Q: The target is 2-polyprenyl-3-methyl-5-hydroxy-6-metoxy-1,4-benzoquinol methylase from Skermanella.

Target sequence: MFADTGMMVRYWACPICDHIWTPCLDDWTSEDFQRRIYNDDYVLADPPFTYDRPARNAGLIDGIVGSLRETLAVLDWGGGNGLLARLLRDRGFREALSCDPFHGDGRPAPERRFDLVTCFEVIEHVPDQRALFGELAGLLAPRGALLLSTLIQPDDIRDQGLGWWYARPRNGHIRLHSQFSLEHCLAIEGLELVSLTEELHVAFRTIESPVVRALLEAEVQGPSLPGLPAFSAD

Starting minibinder: PPFFGIFEYNEETGEIKFYLPIEDLLDFVEGGDEDAYELYKLMLKAFENGFTLSPEEYEEMDRLADSVIEKYKRRKRR

The two are predicted to dock like this:
């Protein structure tokens, strides 16, 4: 019989909430994934549509909360090169900032609070979920909203397991939420969660908030993430 | 329907090599297996702590899982 020659990635599944995770890649960088996974002539999985995602997210945010642009303080957490925040300022948002603490970029002043904190396609890559949600919650103004994107497990996850297309360690998907596991993580921080789609979620302390109401009343349709398989909500 | 507990994914091939269903883990716990019981407690602690454990706790989970998986494989060989 052949000896095992590939890299093995151990995943765990929570017996309570079906959260699926692996800690064994927690110290890997994007460069580590590129060097150790892609060196077998693997085609890059970064399709051209990934580069226009900040523009789509800016349009989405402006479409939902644009009436508040003169007063809304926005932070894009994990915003990389800051393009989303720049695009929001171009659309007339008076204050839109970006930070990316995982890459050594600055953080807001410790006392600073925001009316809208966005966190797009970050959660599934972050080893320390408790620290992530704690930091996000600590950045919210009392009546602020957290707007998150990550793909939630399908209803048949127990049948699919790691056959689920989103369960891709080579893409750095190390924390895979069910609806319940995401709600649980936010509840630890005193936040309620409402999922607008299987990919887009709103967290908040109070529904008595103009930004929260605007987000919860929004009609969000179709996939908003280029380069990923379409996820049908129907 | 099957339930997952522990499983391994071959990153180079995309194949799932092995998994231990939660029901089998619970059978070991109910049967008095100390390693299965400690593993189950660490899984509950992960849930309660928002899926953040120390590196030492993850190393312990791996050690316990190896023990329970080996017992599970012996049971299946019968």
């Amino acid at each position: 019989m052949f000896a095992d020659t590939g890299m093995m990635v151990r995943y765990w599944a929570c017996p309570i909430c079906d959260h699926i995770w692996t800690p064994c890649l927690d110290d890997w960088t994007s460069e580590d994934f590129q060097r150790r996974i892609y060196n077998d002539d693997y085609v890059l999985a970064d399709p051209p549509f990934t580069y226009d995602r900040p523009a789509r997210n800016a349009g989405l945010i402006d479409g939902i909360v644009g009436s508040l642009r003169e007063t809304l303080a926005v932070l894009d957490w994990g915003g990389g090169n800051g393009l989303l925040a720049r695009l929001l300022r171009d659309r007339g948002f008076r204050e839109a900032l970006s930070c990316d603490p995982f890459h050594g970029d600055g953080r807001p002043a410790p006392e600073r609070r925001f009316d809208l904190v966005t966190c797009f396609e970050v959660i599934e890559h972050v080893p320390d979920q408790r620290a992530l949600f704690g930091e996000l919650a600590g950045l919210l103004a009392p009546r602020g909203a957290l707007l998150l994107s990550t793909l939630i497990q399908p209803d048949d996850i127990r049948d699919q397991g790691l056959g689920w297309w989103y369960a891709r360690p080579r893409n750095g998907h190390i924390r895979l939420h069910s609806q319940f596991s995401l709600e649980h993580c936010l509840a630890i921080e005193g936040l309620e969660l409402v999922s607008l789609t299987e990919e887009l979620h709103v967290a908040f302390r109070t529904i008595e908030s103009p930004v929260v109401r605007a987000l919860l009343e929004a009609e969000v349709q179709g996939p908003s993430l280029p380069g990923l398989p379409a996820f049908s909500a129907d | 329907p099957p339930f997952f507990g522990i499983f391994e994914y071959n990153e180079e091939t995309g194949e799932i090599k092995f998994y231990l269903p939660i029901e089998d883990l619970l059978d070991f716990v109910e049967g008095g297996d100390e390693d299965a019981y400690e593993l189950y407690k660490l899984m509950l602690k992960a849930f309660e702590n928002g899926f953040t454990l120390s590196p030492e706790e993850y190393e312990e989970m791996d050690r316990l899982a190896d023990s329970v998986i080996e017992k599970y494989k012996r049971r299946k060989r019968r």

A: All structures and binding effects here come from computation, not measurement.

Q: Would you expect the swap N49E to loosen this binder's hold on the target?

A: No, it is predicted to tighten it, and this candidate becomes the current lead. N49, in the binder's second helix, only grazes the target's R130 and I188, whereas glutamate forms a salt bridge with R130. A negative charge near that arginine probably accounts for the gain.

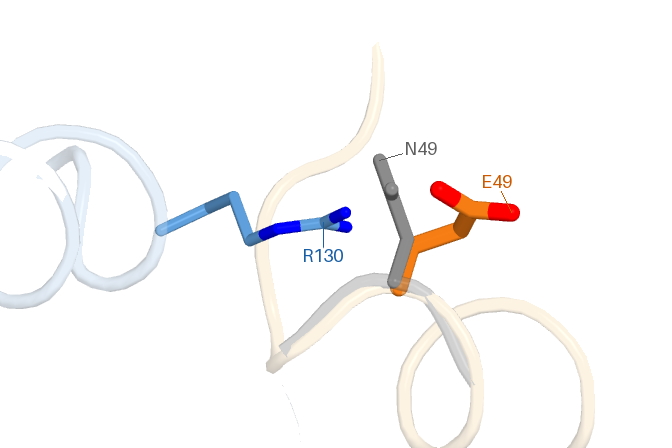
N49E beside target R130, with the old side chain gray, the new one orange and the target in blue. Dashes in these pictures mark polar contacts in a single prediction; the discussion ignores those that don't recur across predictions.

Q: Does pairing F4Q with F51R favour binding or disfavour it?

A: It disfavours it in the prediction, so both are dropped. Binder loop residue F4 rests against target A13, D18, I20, I157 and R158; glutamine instead hydrogen-bonds to D18 and the backbone of C14 and P15. In another binder loop, F51 meets target C14, C17, H19, W21 and C185, of which arginine keeps only H19. Losing nonpolar contact is a plausible cause, but neither swap can be blamed alone.

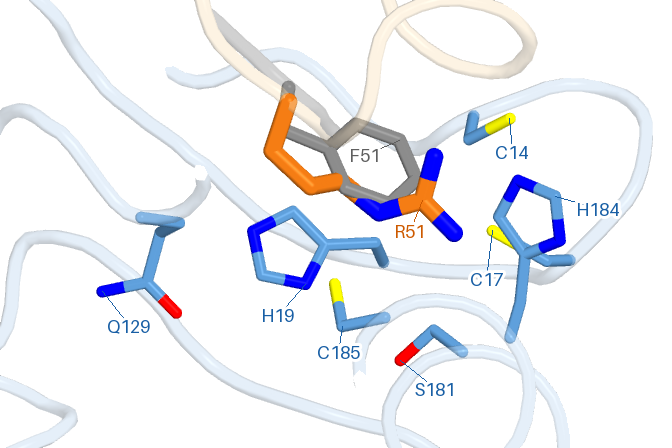
F51R with target C14, C17, H19, Q129, S181, H184 and C185.

Q: What is your verdict on K17T: a help, a hindrance, or neither?

A: Neither, by the prediction, so K17 stays. This lysine in the binder's second strand lies against target M8, while threonine finds no lasting partner. That contact appears dispensable.

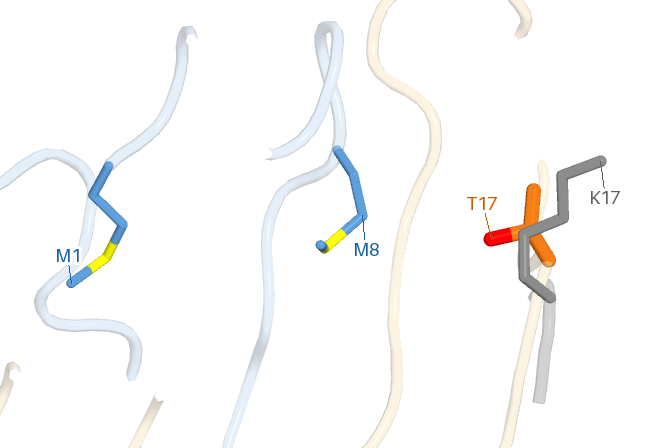
K17T with target M1 and M8.

Q: Would you expect M61D to loosen the hold?

A: Yes, the predicted hold is far weaker, and the swap is rejected. Both side chains reach target W12 from the binder's third helix, but aspartate sets a charge against the aromatic ring. Stripping water from that charge is probably costly, whereas flexible, nonpolar methionine can mould itself to the ring.

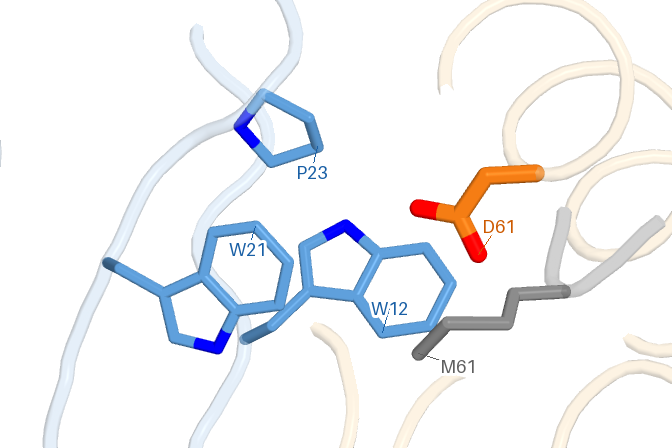
M61D with target W12, W21 and P23.

Q: Do F4P and E11M together favour binding or disfavour it?

A: Neither, it seems: computed binding is about level, and the current lead stands. Both sit in binder loops. Proline keeps target A13 and adds C14 and P15, but gives up D18, I20, I157 and R158, with binder F3 taking over D18 and I20. Methionine keeps the glutamate's contacts with target M7, I37 and P169 and adds V9, L25 and W28. A gain may offset a loss, or both swaps may be neutral.

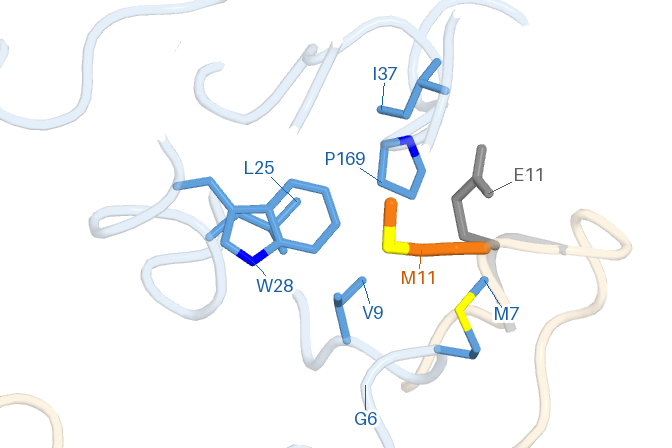
E11M with target M7, V9, L25, W28, I37 and P169.

Q: Is E48R a help, a hindrance, or neither?

A: Neither, really, for predicted binding, so E48 remains. Either side chain in this second-helix position only skims target H184 and I188, which may be why reversing the charge matters so little.

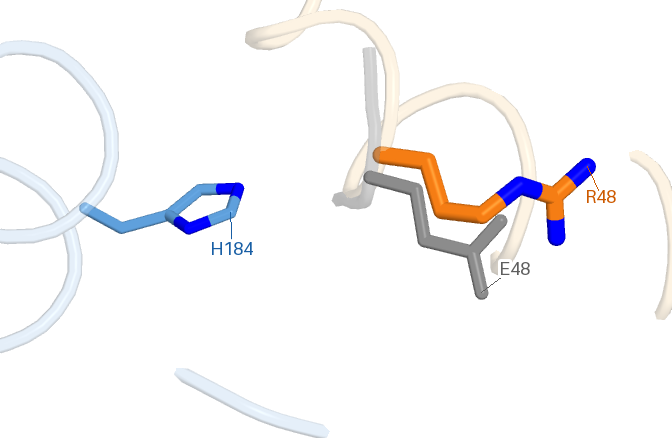
E48R with target H184.

Q: Should M61L loosen the binder's grip?

A: Yes, the modelled grip loosens, so methionine stays. Leucine still touches target W12, but nearby in the third helix, binder Y58 loses its hydrogen bond to target W21. Leucine costs less than aspartate, yet being nonpolar seems insufficient; methionine's unbranched shape may matter too.

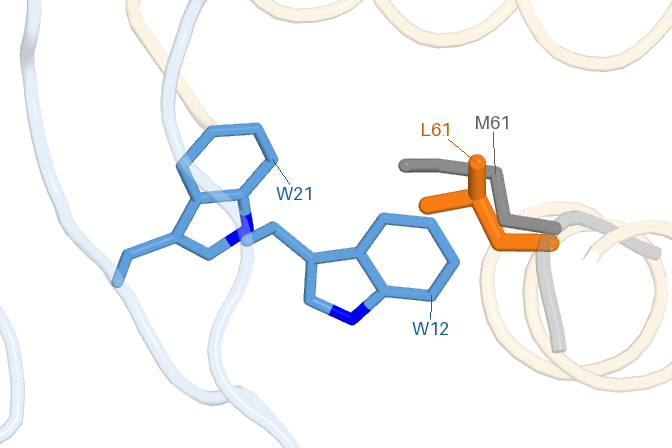
M61L with target W12 and W21.

Q: Does I6W with A65Q favour binding or disfavour it?

A: It is predicted to disfavour it heavily, and neither is kept. I6, in the binder's first strand, lies against target R10 and W12, and tryptophan retains only W12. In the third helix, binder A65 touches W12, and glutamine reaches R10 as well, while binder D62 loses a backbone hydrogen bond with R10. The larger side chains may be crowding the same patch.

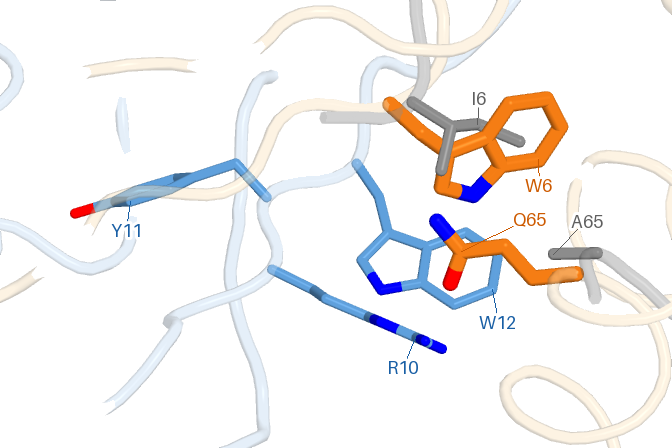
I6W and A65Q with target R10, Y11 and W12.

Q: And your verdict on I6W alone: help, hindrance, or neither?

A: A predicted hindrance, so I6 stays. Tryptophan touches target R10 and W12 as isoleucine does, but binder F4 loses target D18, I20 and I157, suggesting that the bulk disturbs the neighbouring loop. The setback is smaller than the pair's, so A65Q probably adds harm, at least alongside tryptophan.

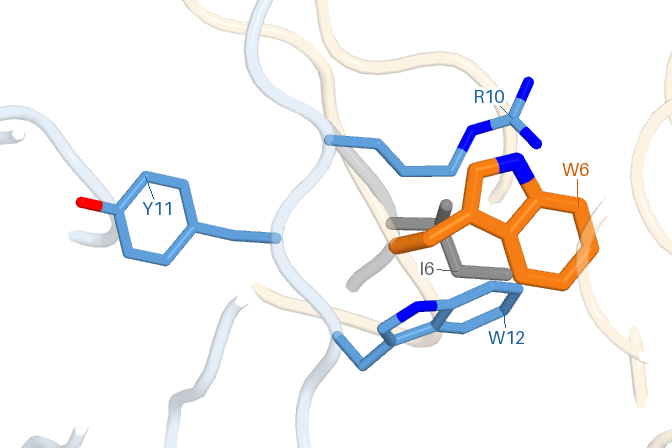
I6W with target R10, Y11 and W12.

Q: Would you expect F47T to weaken the hold?

A: Yes, the computed hold weakens, and the candidate is set aside. From the binder's second helix, F47 nestles against target C14, I16, C17 and H184, with a backbone hydrogen bond to H184. Threonine keeps only the cysteines, and binder F51 loses its contact with them. The large ring seems to fill space that a small polar side chain cannot.

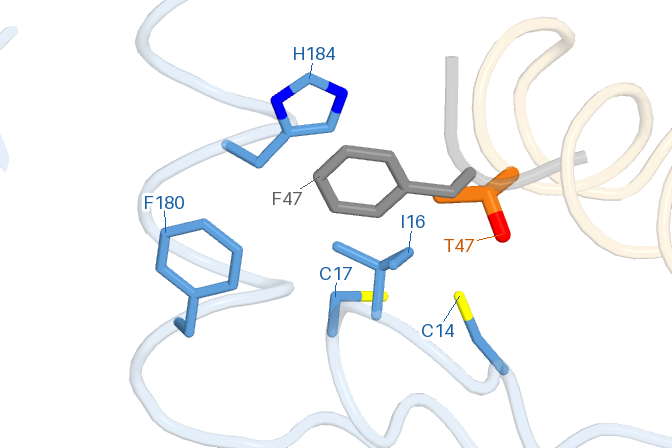
F47T with target C14, I16, C17, F180 and H184.

Q: Does F47T combined with D62W favour binding or disfavour it?

A: It strongly disfavours predicted binding, so the current lead is unchanged. In that lead, third-helix D62 makes a salt bridge and a backbone hydrogen bond with target R10. This candidate cannot be placed reliably on the target, so its contacts are unknown. It fares worse than F47T alone, perhaps because tryptophan adds bulk and removes the charge that pairs with R10.

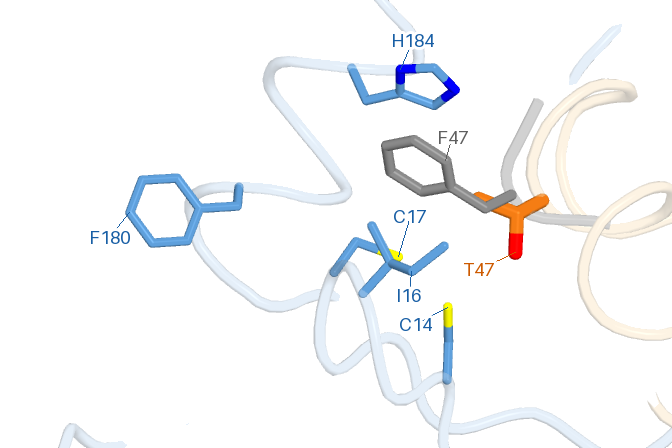
F47T with target C14, I16, C17, F180 and H184.

Q: Would you call E49D a help, a hindrance, or neither?

A: Neither, as modelled, so E49 is retained. The shorter aspartate loses the salt bridge from the second helix and merely brushes target R130 and I188. Since that costs little, negative charge near R130 may matter more than the bridge itself.

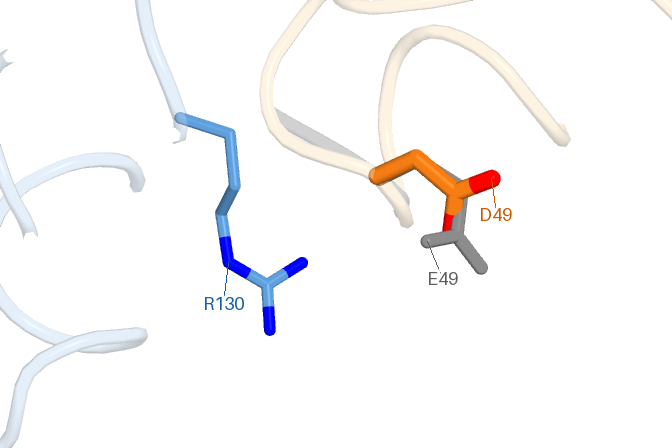
E49D with target R130.

Q: Is I6V likely to loosen the hold?

A: No, the expected hold is essentially unchanged, and the swap is not adopted. Valine preserves the first strand's contacts with target R10 and W12. This position seems to tolerate a slightly smaller branched side chain better than a bulky ring.

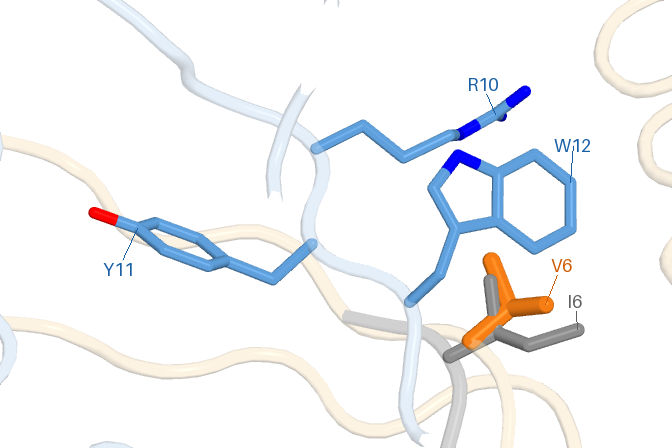
I6V with target R10, Y11 and W12.

Q: Does E12I favour binding or disfavour it?

A: Neither, the prediction suggests, so E12 stays. In the current lead this loop glutamate has no stable partner on the target. Isoleucine reaches target G6, but a glycine probably offers too little surface to reward it.

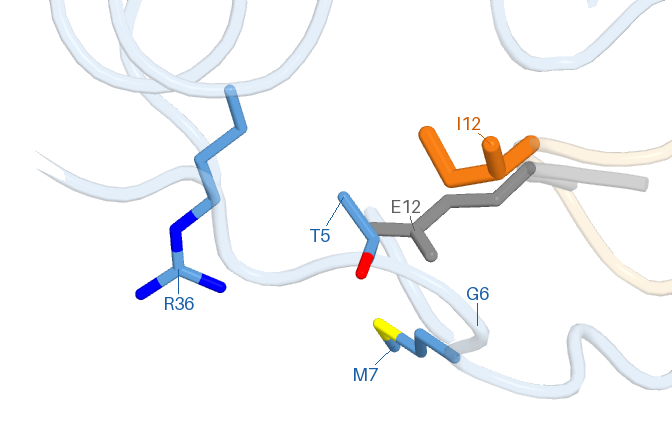
E12I with target T5, G6, M7 and R36.

Q: Could you give me your verdict on E11M with G50L: a help, a hindrance, or neither?

A: A help to predicted binding, and this candidate becomes the current lead. Binder loop residue G50 hardly reaches target Q129, R130, C185 and I188; leucine settles against all of them and H184. In the other edited loop, methionine keeps the backbone hydrogen bond with target M7 and the contacts with M7, I37 and P169, adding V9 and a backbone hydrogen bond to R170. Broader nonpolar contact may outweigh losses elsewhere, including binder G5's backbone bond with target A13. E11M brings no net gain alongside F4P, which hints at a role for G50L, but neither swap is tested alone.

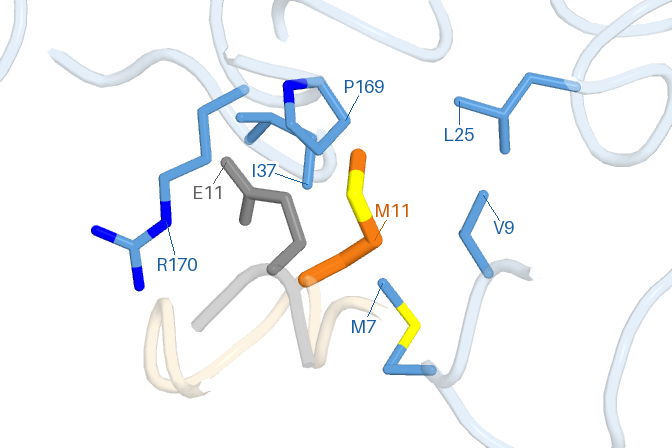
E11M with target M7, V9, L25, I37, P169 and R170.

Q: Would you expect Y58I to loosen the hold?

A: No, the modelled hold is much the same, so Y58 remains. This third-helix tyrosine touches target P23 and hydrogen-bonds to W21; isoleucine keeps only P23. Binder M61 gains contact with W21, which may compensate.

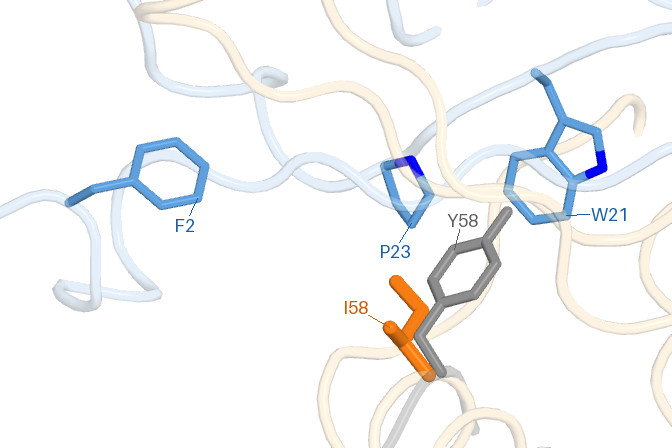
Y58I with target F2, W21 and P23.

Q: Does F7V favour binding or disfavour it?

A: Neither, by the computation, and the current lead keeps F7. Valine maintains the first strand's backbone hydrogen bond with target Y11 and the contacts with Y11 and L162. It loses target I20, which binder F3 picks up. Backbone pairing may count for more here than the ring.

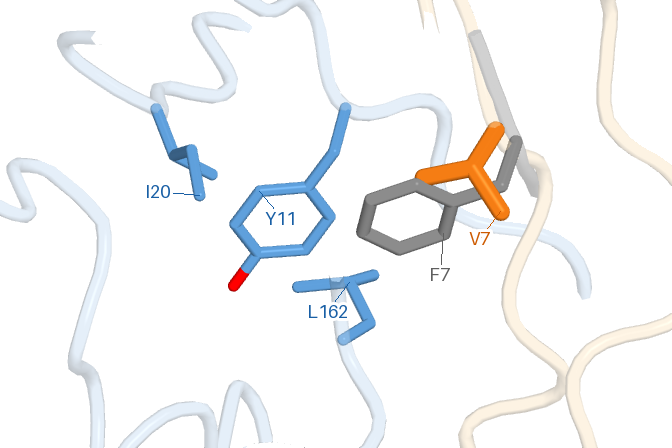
F7V with target Y11, I20 and L162.

Q: Which candidate is best overall?

A: The one carrying E11M, N49E and G50L. It is predicted to bind far better than the starting design, with a confidently modelled interface.

Its sequence: PPFFGIFEYNMETGEIKFYLPIEDLLDFVEGGDEDAYELYKLMLKAFEELFTLSPEEYEEMDRLADSVIEKYKRRKRR

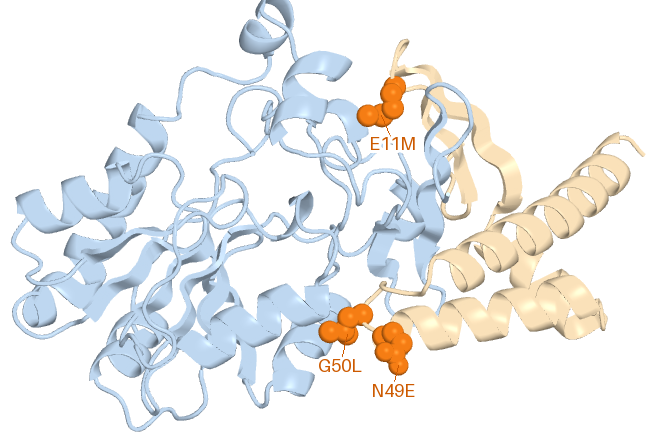
The whole final complex, with the target pale blue, the binder pale orange and the side chains changed by E11M, N49E and G50L as orange spheres.

Q: What does this target want from a binder?

A: The predictions favour backbone pairing from binder positions 7, 9 and 11 to target Y11, V9 and M7. Around target R10 and W12, they favour isoleucine or valine at binder position 6, methionine at 61 and probably a small residue at 65, with acidic side chains at 8, 62 and 66 bridging to R10.

Near target C14 and C17, they favour phenylalanine at binder position 47 and, less certainly, at 51. An acid at 49 suits target R130, and leucine at 50 with methionine at 11 is favoured as a pair.

The binder swaps tried at 7, 12, 17, 48 and 58 make little predicted difference. The ones to avoid are tryptophan at 6, especially with glutamine at 65; aspartate or even leucine at 61; threonine at 47, especially with tryptophan at 62; and polar replacements for F4 and F51 together.